A phenylalanine on one helix of dephospho-CoA kinase from Selenomonadaceae marked the site, lying against several nonpolar side chains of an 87-residue helical minibinder. All structures and binding effects described here were inferred by computation, not measured.

Target sequence: MKVIGLTGGIACGKSTVSEVLRKEGAAIVDADAIAHELSRPGGGVYDFYVREFGKGILAADGTLDRAGIARRVFSDPALRDEVNARVHPLIRRTAMDRIADLREEGHAAVVLDAPLLFEAGWHRLVDESWVVAVPPDVQLMRLMARNPEMSEAEARARIAAQMPLAEKCARADIVIDNGGAREDMMRFVAELWGQRVAPPA

Starting binder sequence: MLKEIIKIIKSPEDKEDVADVLFAAITFMVADLNGGKKPTPEDRIFARIIAYSYLGGNDEDKSVEEVKENAIEILEALFEVAEELKK

Folding the sequences together gives this model.
């Protein structure tokens, strides 16, 4: 089974690439979805917060008090470091376990959808890293078109919150250009699947 | 600043766009608390954990409006902390 790490810049169209790959037969492991799942009652992140802060961090319905957690953790740099040191490895472990299960099930490929693929060092867990990218002016234009209340300054700030897209492209094994027609990118991704994943064993 | 970010959060029709606005806001707020410099990888990891632990795109039980309200609640809490630390 091939493990593909998929990342990209904001507004670059990573979800379209994921959709094409899923239609070709890839299983998707979504890092953000795992983080959410583990924060529900019964999850490892939920248990960590209850152990760390006690039951006072729970809302009346037994779910995590998100604002209360944010307030406590945000005000204390040692707690911010502890969240990163304890919560992130739980998410990573769960992603790795999901990939191992999918390998046992005989999937041809798994896409690890990880927006922080390089920042968090997850690129070392995959066979290939793929980055969905567009030219910077196209990225800004598409982000503003999607969010008409957003000023250019706000759009640039959202882009700047992420690792520079050029750096991701330089580190990736494959760069998927979505600066042109969506259909051209989709065709390229389907061809790339045939070349790197689905050739006969 | 807070009012402007809340206005931006109320505009999107997509849960992931709401989460991305929250992620960016938290990233710069935590970078500022760490010295007002460029965000570090650790700042981004922390911000992603907070923004997406509850707002995850695959939660079919939550409407876009619920995701917006959750994001605003988190932002209000963080701005209160930031104001307290200025004292």

The starting binder served as the first working design. Edits always refer to binder positions.

## Candidate 1

In F46I+I50M+L55F+L78A, binder Phe46 had rested against target Val73, Phe74, Arg80 and Val83, and binder Leu78 against target Ala70 and Phe74; the other two positions were peripheral. The candidate was predicted to be a hit comparable to the working design and was not kept. Ile46 retained only target Arg80, while Met50 reached target Ala70, Val73 and Phe74, possibly compensating.

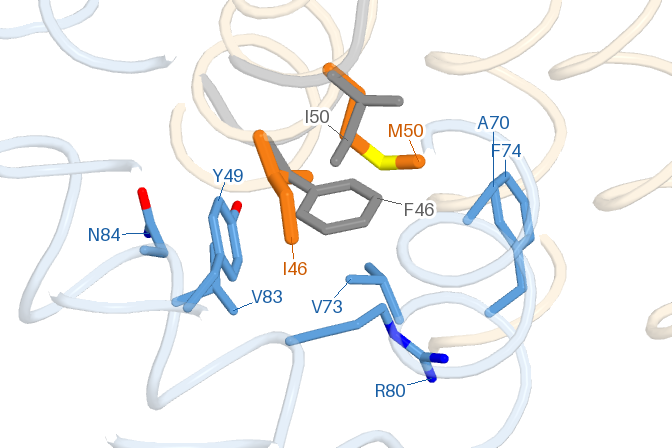
F46I and I50M are shown with old side chains in gray, new ones in orange, and target residues, including Val73, Phe74 and Arg80, in blue. Each close-up shows one of several predicted models, with close polar atoms joined by dashes; a bond that most other predictions lack is treated as absent in the text.

## Candidate 2

A24E+I45Y+N58Y+I74F replaced binder Ile45, which contacted target Asn84, His88 and Ala120, and residues near target Arg158, Ala33 and Arg66. A large loss in affinity was predicted. Tyr45 lost target Asn84, and although Glu24 hydrogen-bonded to target Gln162, binder helix 2 shed contacts with target Ala157, Ala160 and Ala161. The larger side chains may have disturbed a close fit.

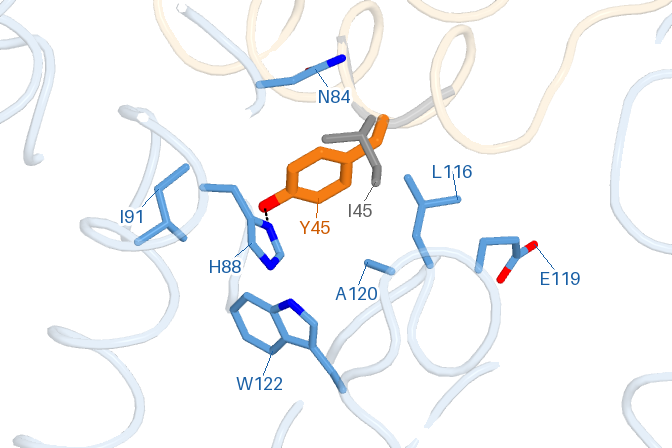
I45Y is shown with target Asn84, His88 and Ala120.

## Candidate 3

F28Y+R48E+E73R+L78E changed binder Arg48 and Glu73, salt-bridged to target Asp32 and Arg66 respectively, and nonpolar residues lying on target Ala157 and Phe74. The modelled grip loosened sharply. Both bridges disappeared, Glu48 faced the like charge of target Asp32, and Glu78 lay on nonpolar target Ala70 and Phe74. These mismatches probably outweighed new hydrogen bonds from Tyr28 to the target backbone.

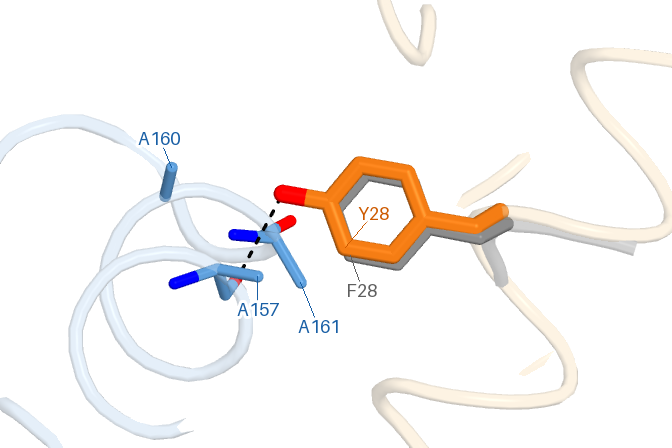
F28Y is shown with target Ala157, Ala160 and Ala161.

## Candidate 4

P41L+F46I altered binder Pro41, which grazed target Glu119, and again removed the ring beside target Phe74. This variant was predicted to bind far worse. Leu41 contacted target Glu119, but Ile46 missed target Phe74, and backbone hydrogen bonds to target Asn84 were lost. Unlike candidate 1, it had no Met50 to offset the missing ring, although losing the proline may also have mattered.

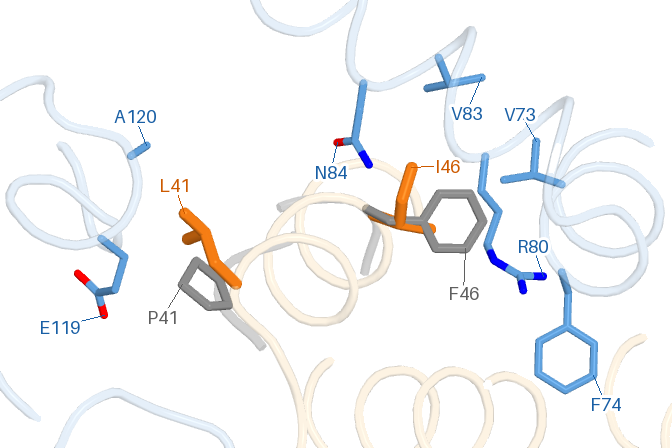
F46I and P41L are shown with target Phe74, Asn84 and Glu119.

## Candidate 5

In F23Y+F28L+R48W+A77V, binder Arg48 had paired with target Asp32 and touched target Pro115 and Leu116. Binder Phe23 was peripheral, while Phe28 and Ala77 rested on target alanines. The candidate was a stronger predicted hit and became the working design.

Trp48 hydrogen-bonded to target Asp32 while nestling among target Ala31, Ala35, Ile91, Leu116 and Trp122. An indole offers both a broad nonpolar face and a hydrogen-bond donor, which plausibly suited this pocket. Val77 also added target Ala70, Arg71 and Phe74, so no single edit could be credited.

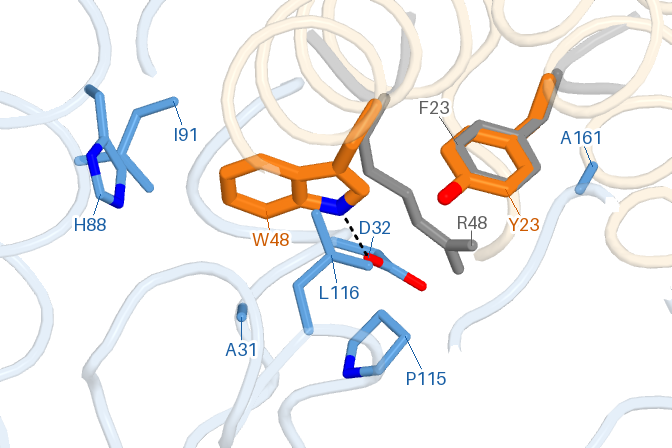
R48W and F23Y are shown with target Asp32, Ile91, Leu116 and Ala161.

## Candidate 6

E42L+K62R changed binder Glu42, which shared a backbone hydrogen bond with target Asn84, and binder Lys62, near the like charge of target Arg66. Computed affinity fell relative to the new working design. Leu42 kept the bond, and Arg62 had no stable target partner. Binder Ile45 lost target Asn84, but the contacts gave no clear explanation.

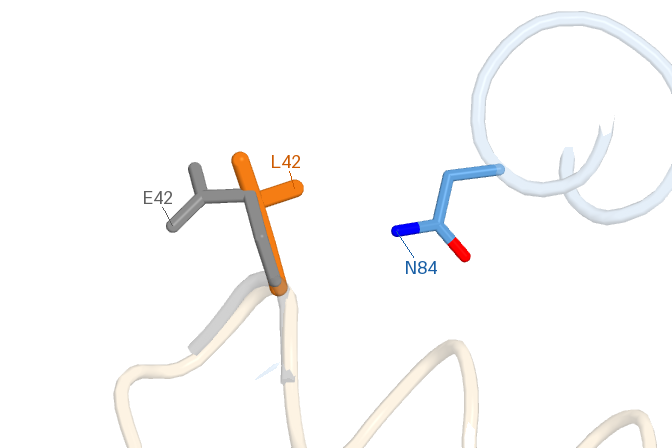
E42L is shown with target Asn84.

## Candidate 7

Before I49N+E80D, binder Ile49 sat against target Val83, Val87 and His88, and binder Glu80 formed a salt bridge with target Arg71. The predicted grip loosened. Asn49 made only glancing contacts, and Asp80 lost the bridge. A polar amide probably suited the valines poorly, and aspartate may have been too short to reach the arginine.

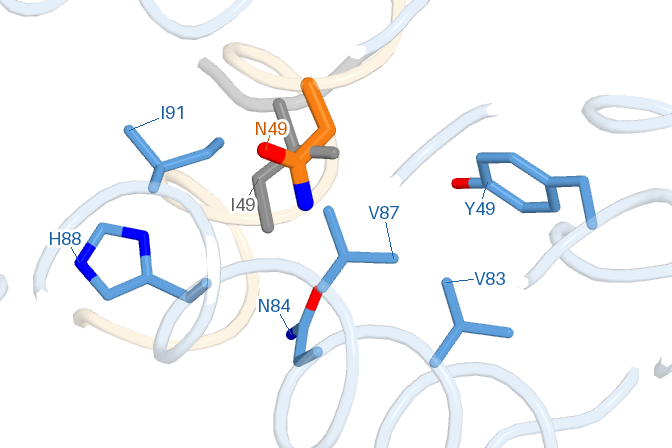
I49N is shown with target Val83, Val87 and His88.

## Candidate 8

D20N+E42D+Y52F+S53A changed residues touching target Ile10, Asn84 and Asp32, along with binder Ser53, which had backbone hydrogen bonds with target His36 and Ser39. The variant was expected to bind worse. The first three positions kept those partners, but Ala53 exchanged its bonds for one with target Arg66, and binder Trp48 lost target Trp122. A small shift of helix 3 may have been responsible.

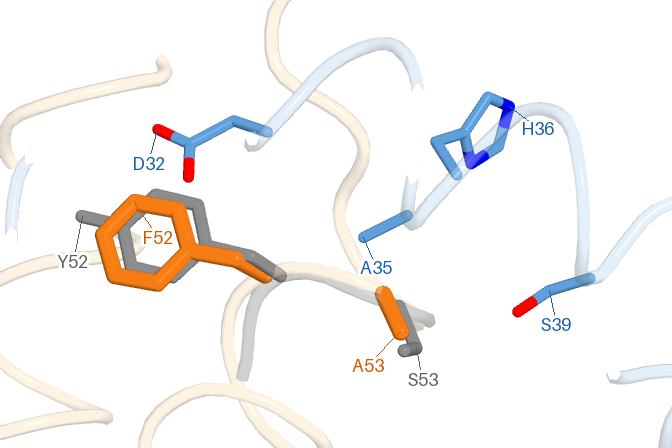
S53A and Y52F are shown with target Asp32, His36 and Ser39.

## Candidate 9

S53G+Y54L replaced binder Ser53, beside target Ala35, His36 and Ser39, and binder Tyr54, which contacted target Tyr49, Arg66 and Ile69. The result was a stronger predicted hit, and both edits were carried forward.

Gly53 kept the backbone bond with target His36, and Leu54 stayed on target Arg66 and Ile69. Although both positions touched less, binder Asn58 gained target Ala33 and binder Asn70 hydrogen-bonded to target Arg66. The smaller pair may have let neighbouring segments settle closer.

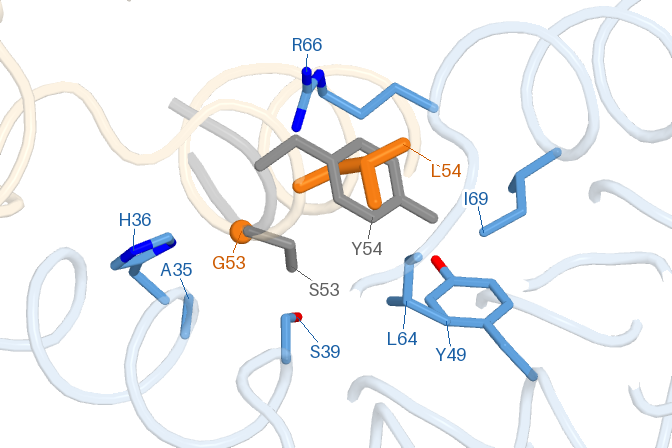
Y54L and S53G are shown with target His36, Tyr49, Arg66 and Ile69.

## Candidate 10

K7I+I49V+N58R+L78R changed residues that contacted, in order, target Glu149, the Val83/Val87/His88 patch, Ala33 and Phe74. Predicted affinity dropped steeply. Arg58 gained salt bridges with target Asp30 and Asp32, but Ile7 lost the one with target Glu149, Val49 held only target Val87, and Arg78 placed a charge against target Phe74. Poorer nonpolar packing probably contributed.

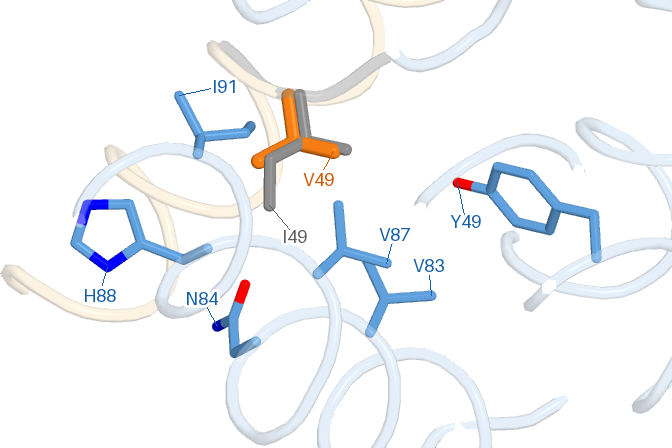
I49V is shown with target Val83, Val87 and His88.

## Candidate 11

In L33S+R44M+L54M+E73L, binder Arg44 had hydrogen-bonded to the backbone of target Ala161 and Gln162. Binder Glu73 and Leu54 both engaged target Arg66, and binder Leu33 was peripheral. The modelled grip loosened. Ser33 bonded to target Arg80 and both methionines found new packing, but the backbone bonds from position 44 and the salt bridge from position 73 vanished. The added contacts apparently could not replace them.

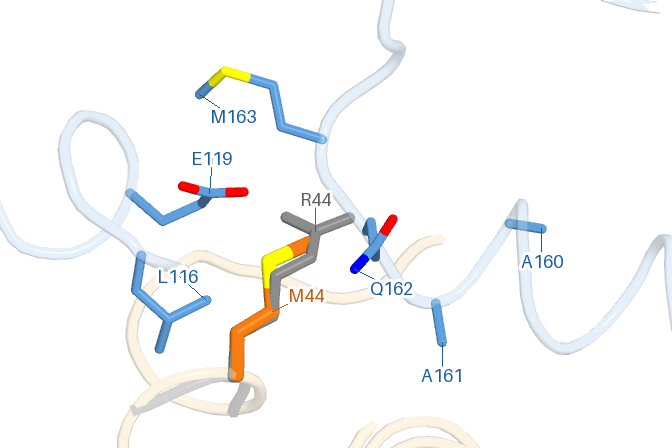
R44M is shown with target Leu116, Glu119, Ala161 and Gln162.

## Candidate 12

I50F+L54Q altered binder Ile50, which brushed target Tyr49, Val73 and Phe74, and binder Leu54, which lay on target Arg66 and Ile69. The variant was predicted to bind worse. Phe50 reached target Ile69 and Ala70, whereas Gln54 kept only target Arg66. A polar side chain may have fitted poorly there, or the new ring may have crowded its neighbours.

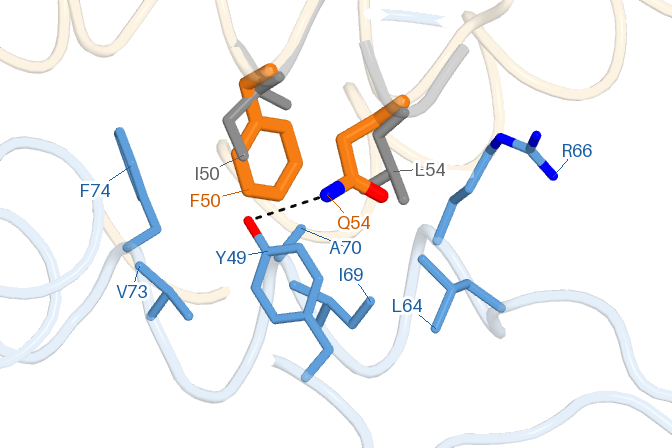
L54Q and I50F are shown with target Arg66, Ile69 and Ala70.

## Candidate 13

D20E+P41N changed binder Asp20, against target Ile10, and binder Pro41, at the edge of target Glu119. The candidate was a comparable predicted hit, and the working design stood. Glu20 added a salt bridge with target Arg146, and Asn41 contacted target Glu119. That arginine already had a partner in binder Asp17, so another may have added little.

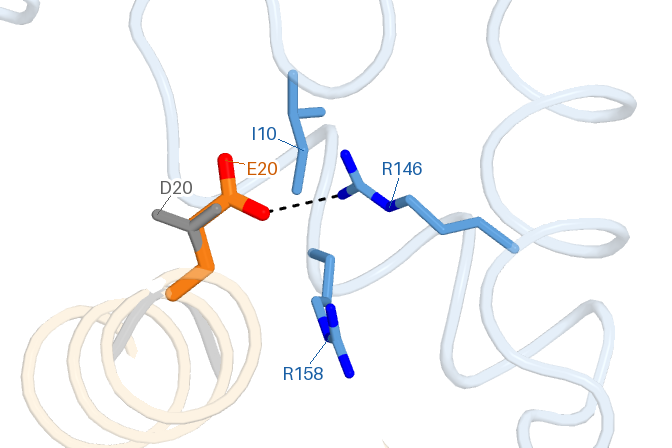
D20E is shown with target Ile10, Arg146 and Arg158.

## Candidate 14

P12L+Y23F+W48Y+L55G replaced binder Trp48 in the pocket beside target Asp32, plus three residues that only skimmed the target. Predicted affinity was on a par with the working design, which was retained. Tyr48 hydrogen-bonded to target Asp32 and the backbone of target Ala31, and lay against target Pro115 and Leu116. Another large aromatic donor thus appeared to serve similarly.

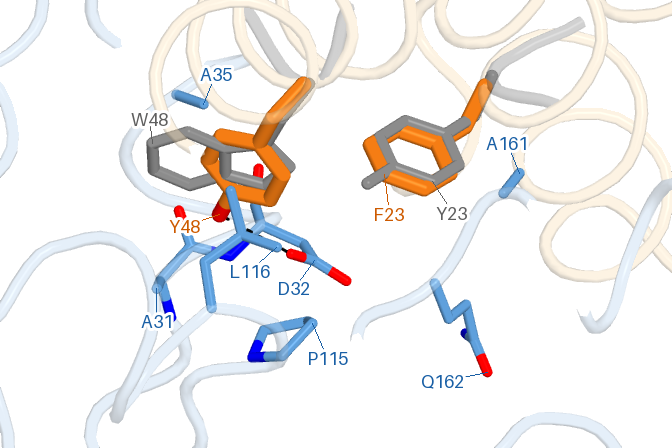
W48Y and Y23F are shown with target Ala31, Asp32, Pro115 and Leu116.

## Candidate 15

V21W+E42T+W48H+G56N changed the same pocket tryptophan, binder Glu42 beside target Asn84, and residues in light contact with target Arg158 and His36. The computed grip loosened. His48 still bonded to target Asp32 but, of the nonpolar lining, touched only target Leu116. The smaller ring probably underfilled the pocket, and new contacts from Trp21 to target Met150 and Asn56 to target Arg66 apparently did not compensate.

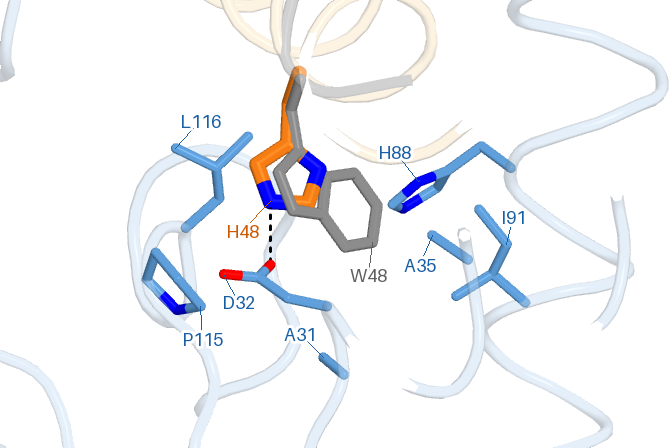
W48H is shown with target Asp32, Ile91 and Leu116.

## Candidate 16

A24S+Y52F altered binder Ala24, on target Arg158, and binder Tyr52, on target Asp32. The variant was predicted to bind about the same and was not adopted. Both contacts persisted, suggesting that neither the added nor the removed hydroxyl mattered much.

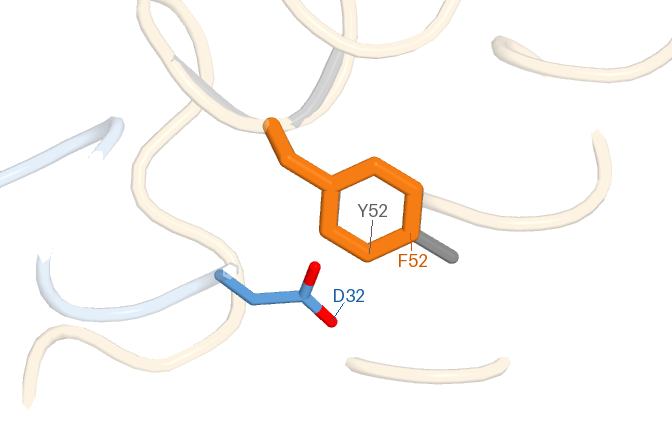
Y52F is shown with target Asp32.

## Final design and target preferences

The best design overall was candidate 9, which carried F23Y+F28L+R48W+S53G+Y54L+A77V. It was predicted to bind better than the start, and its interface was modelled with confidence.

Final binder sequence: MLKEIIKIIKSPEDKEDVADVLYAAITLMVADLNGGKKPTPEDRIFAWIIAYGLLGGNDEDKSVEEVKENAIEILEVLFEVAEELKK

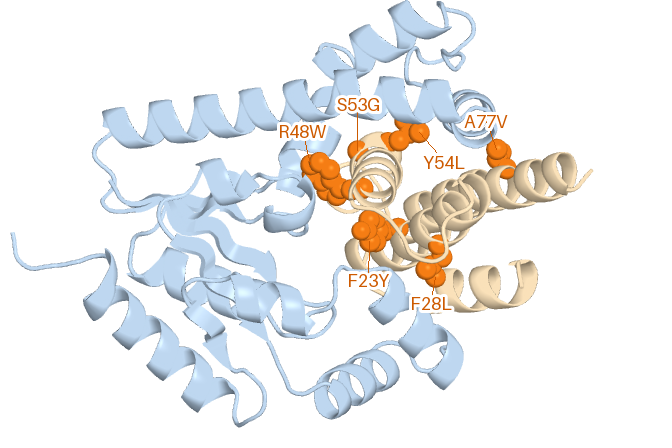
The final complex is shown with the target in pale blue, the binder in pale orange and side chains that differ from the start as orange spheres.

Because edits always came in groups, preferences at single positions remained inferences. On binder helix 3, the predictions favored tryptophan or tyrosine at 48, filling the pocket while bonding to target Asp32, and isoleucines at 45 and 49 beside target His88. They also favored phenylalanine at 46 against target Phe74, unless a neighbour covered that ring, and glycine with leucine at 53 and 54. Around this core, they favored nonpolar residues at binder positions 28 and 77, arginine at 44 for the target backbone, and glutamates at 73 and 80 for target Arg66 and Arg71.

The predictions disfavored charge reversals at binder positions 48 and 73, charged residues at 78, histidine at 48, smaller or polar residues at 49, and glutamine at 54. Extra salt bridges brought no predicted gain in the combinations tried.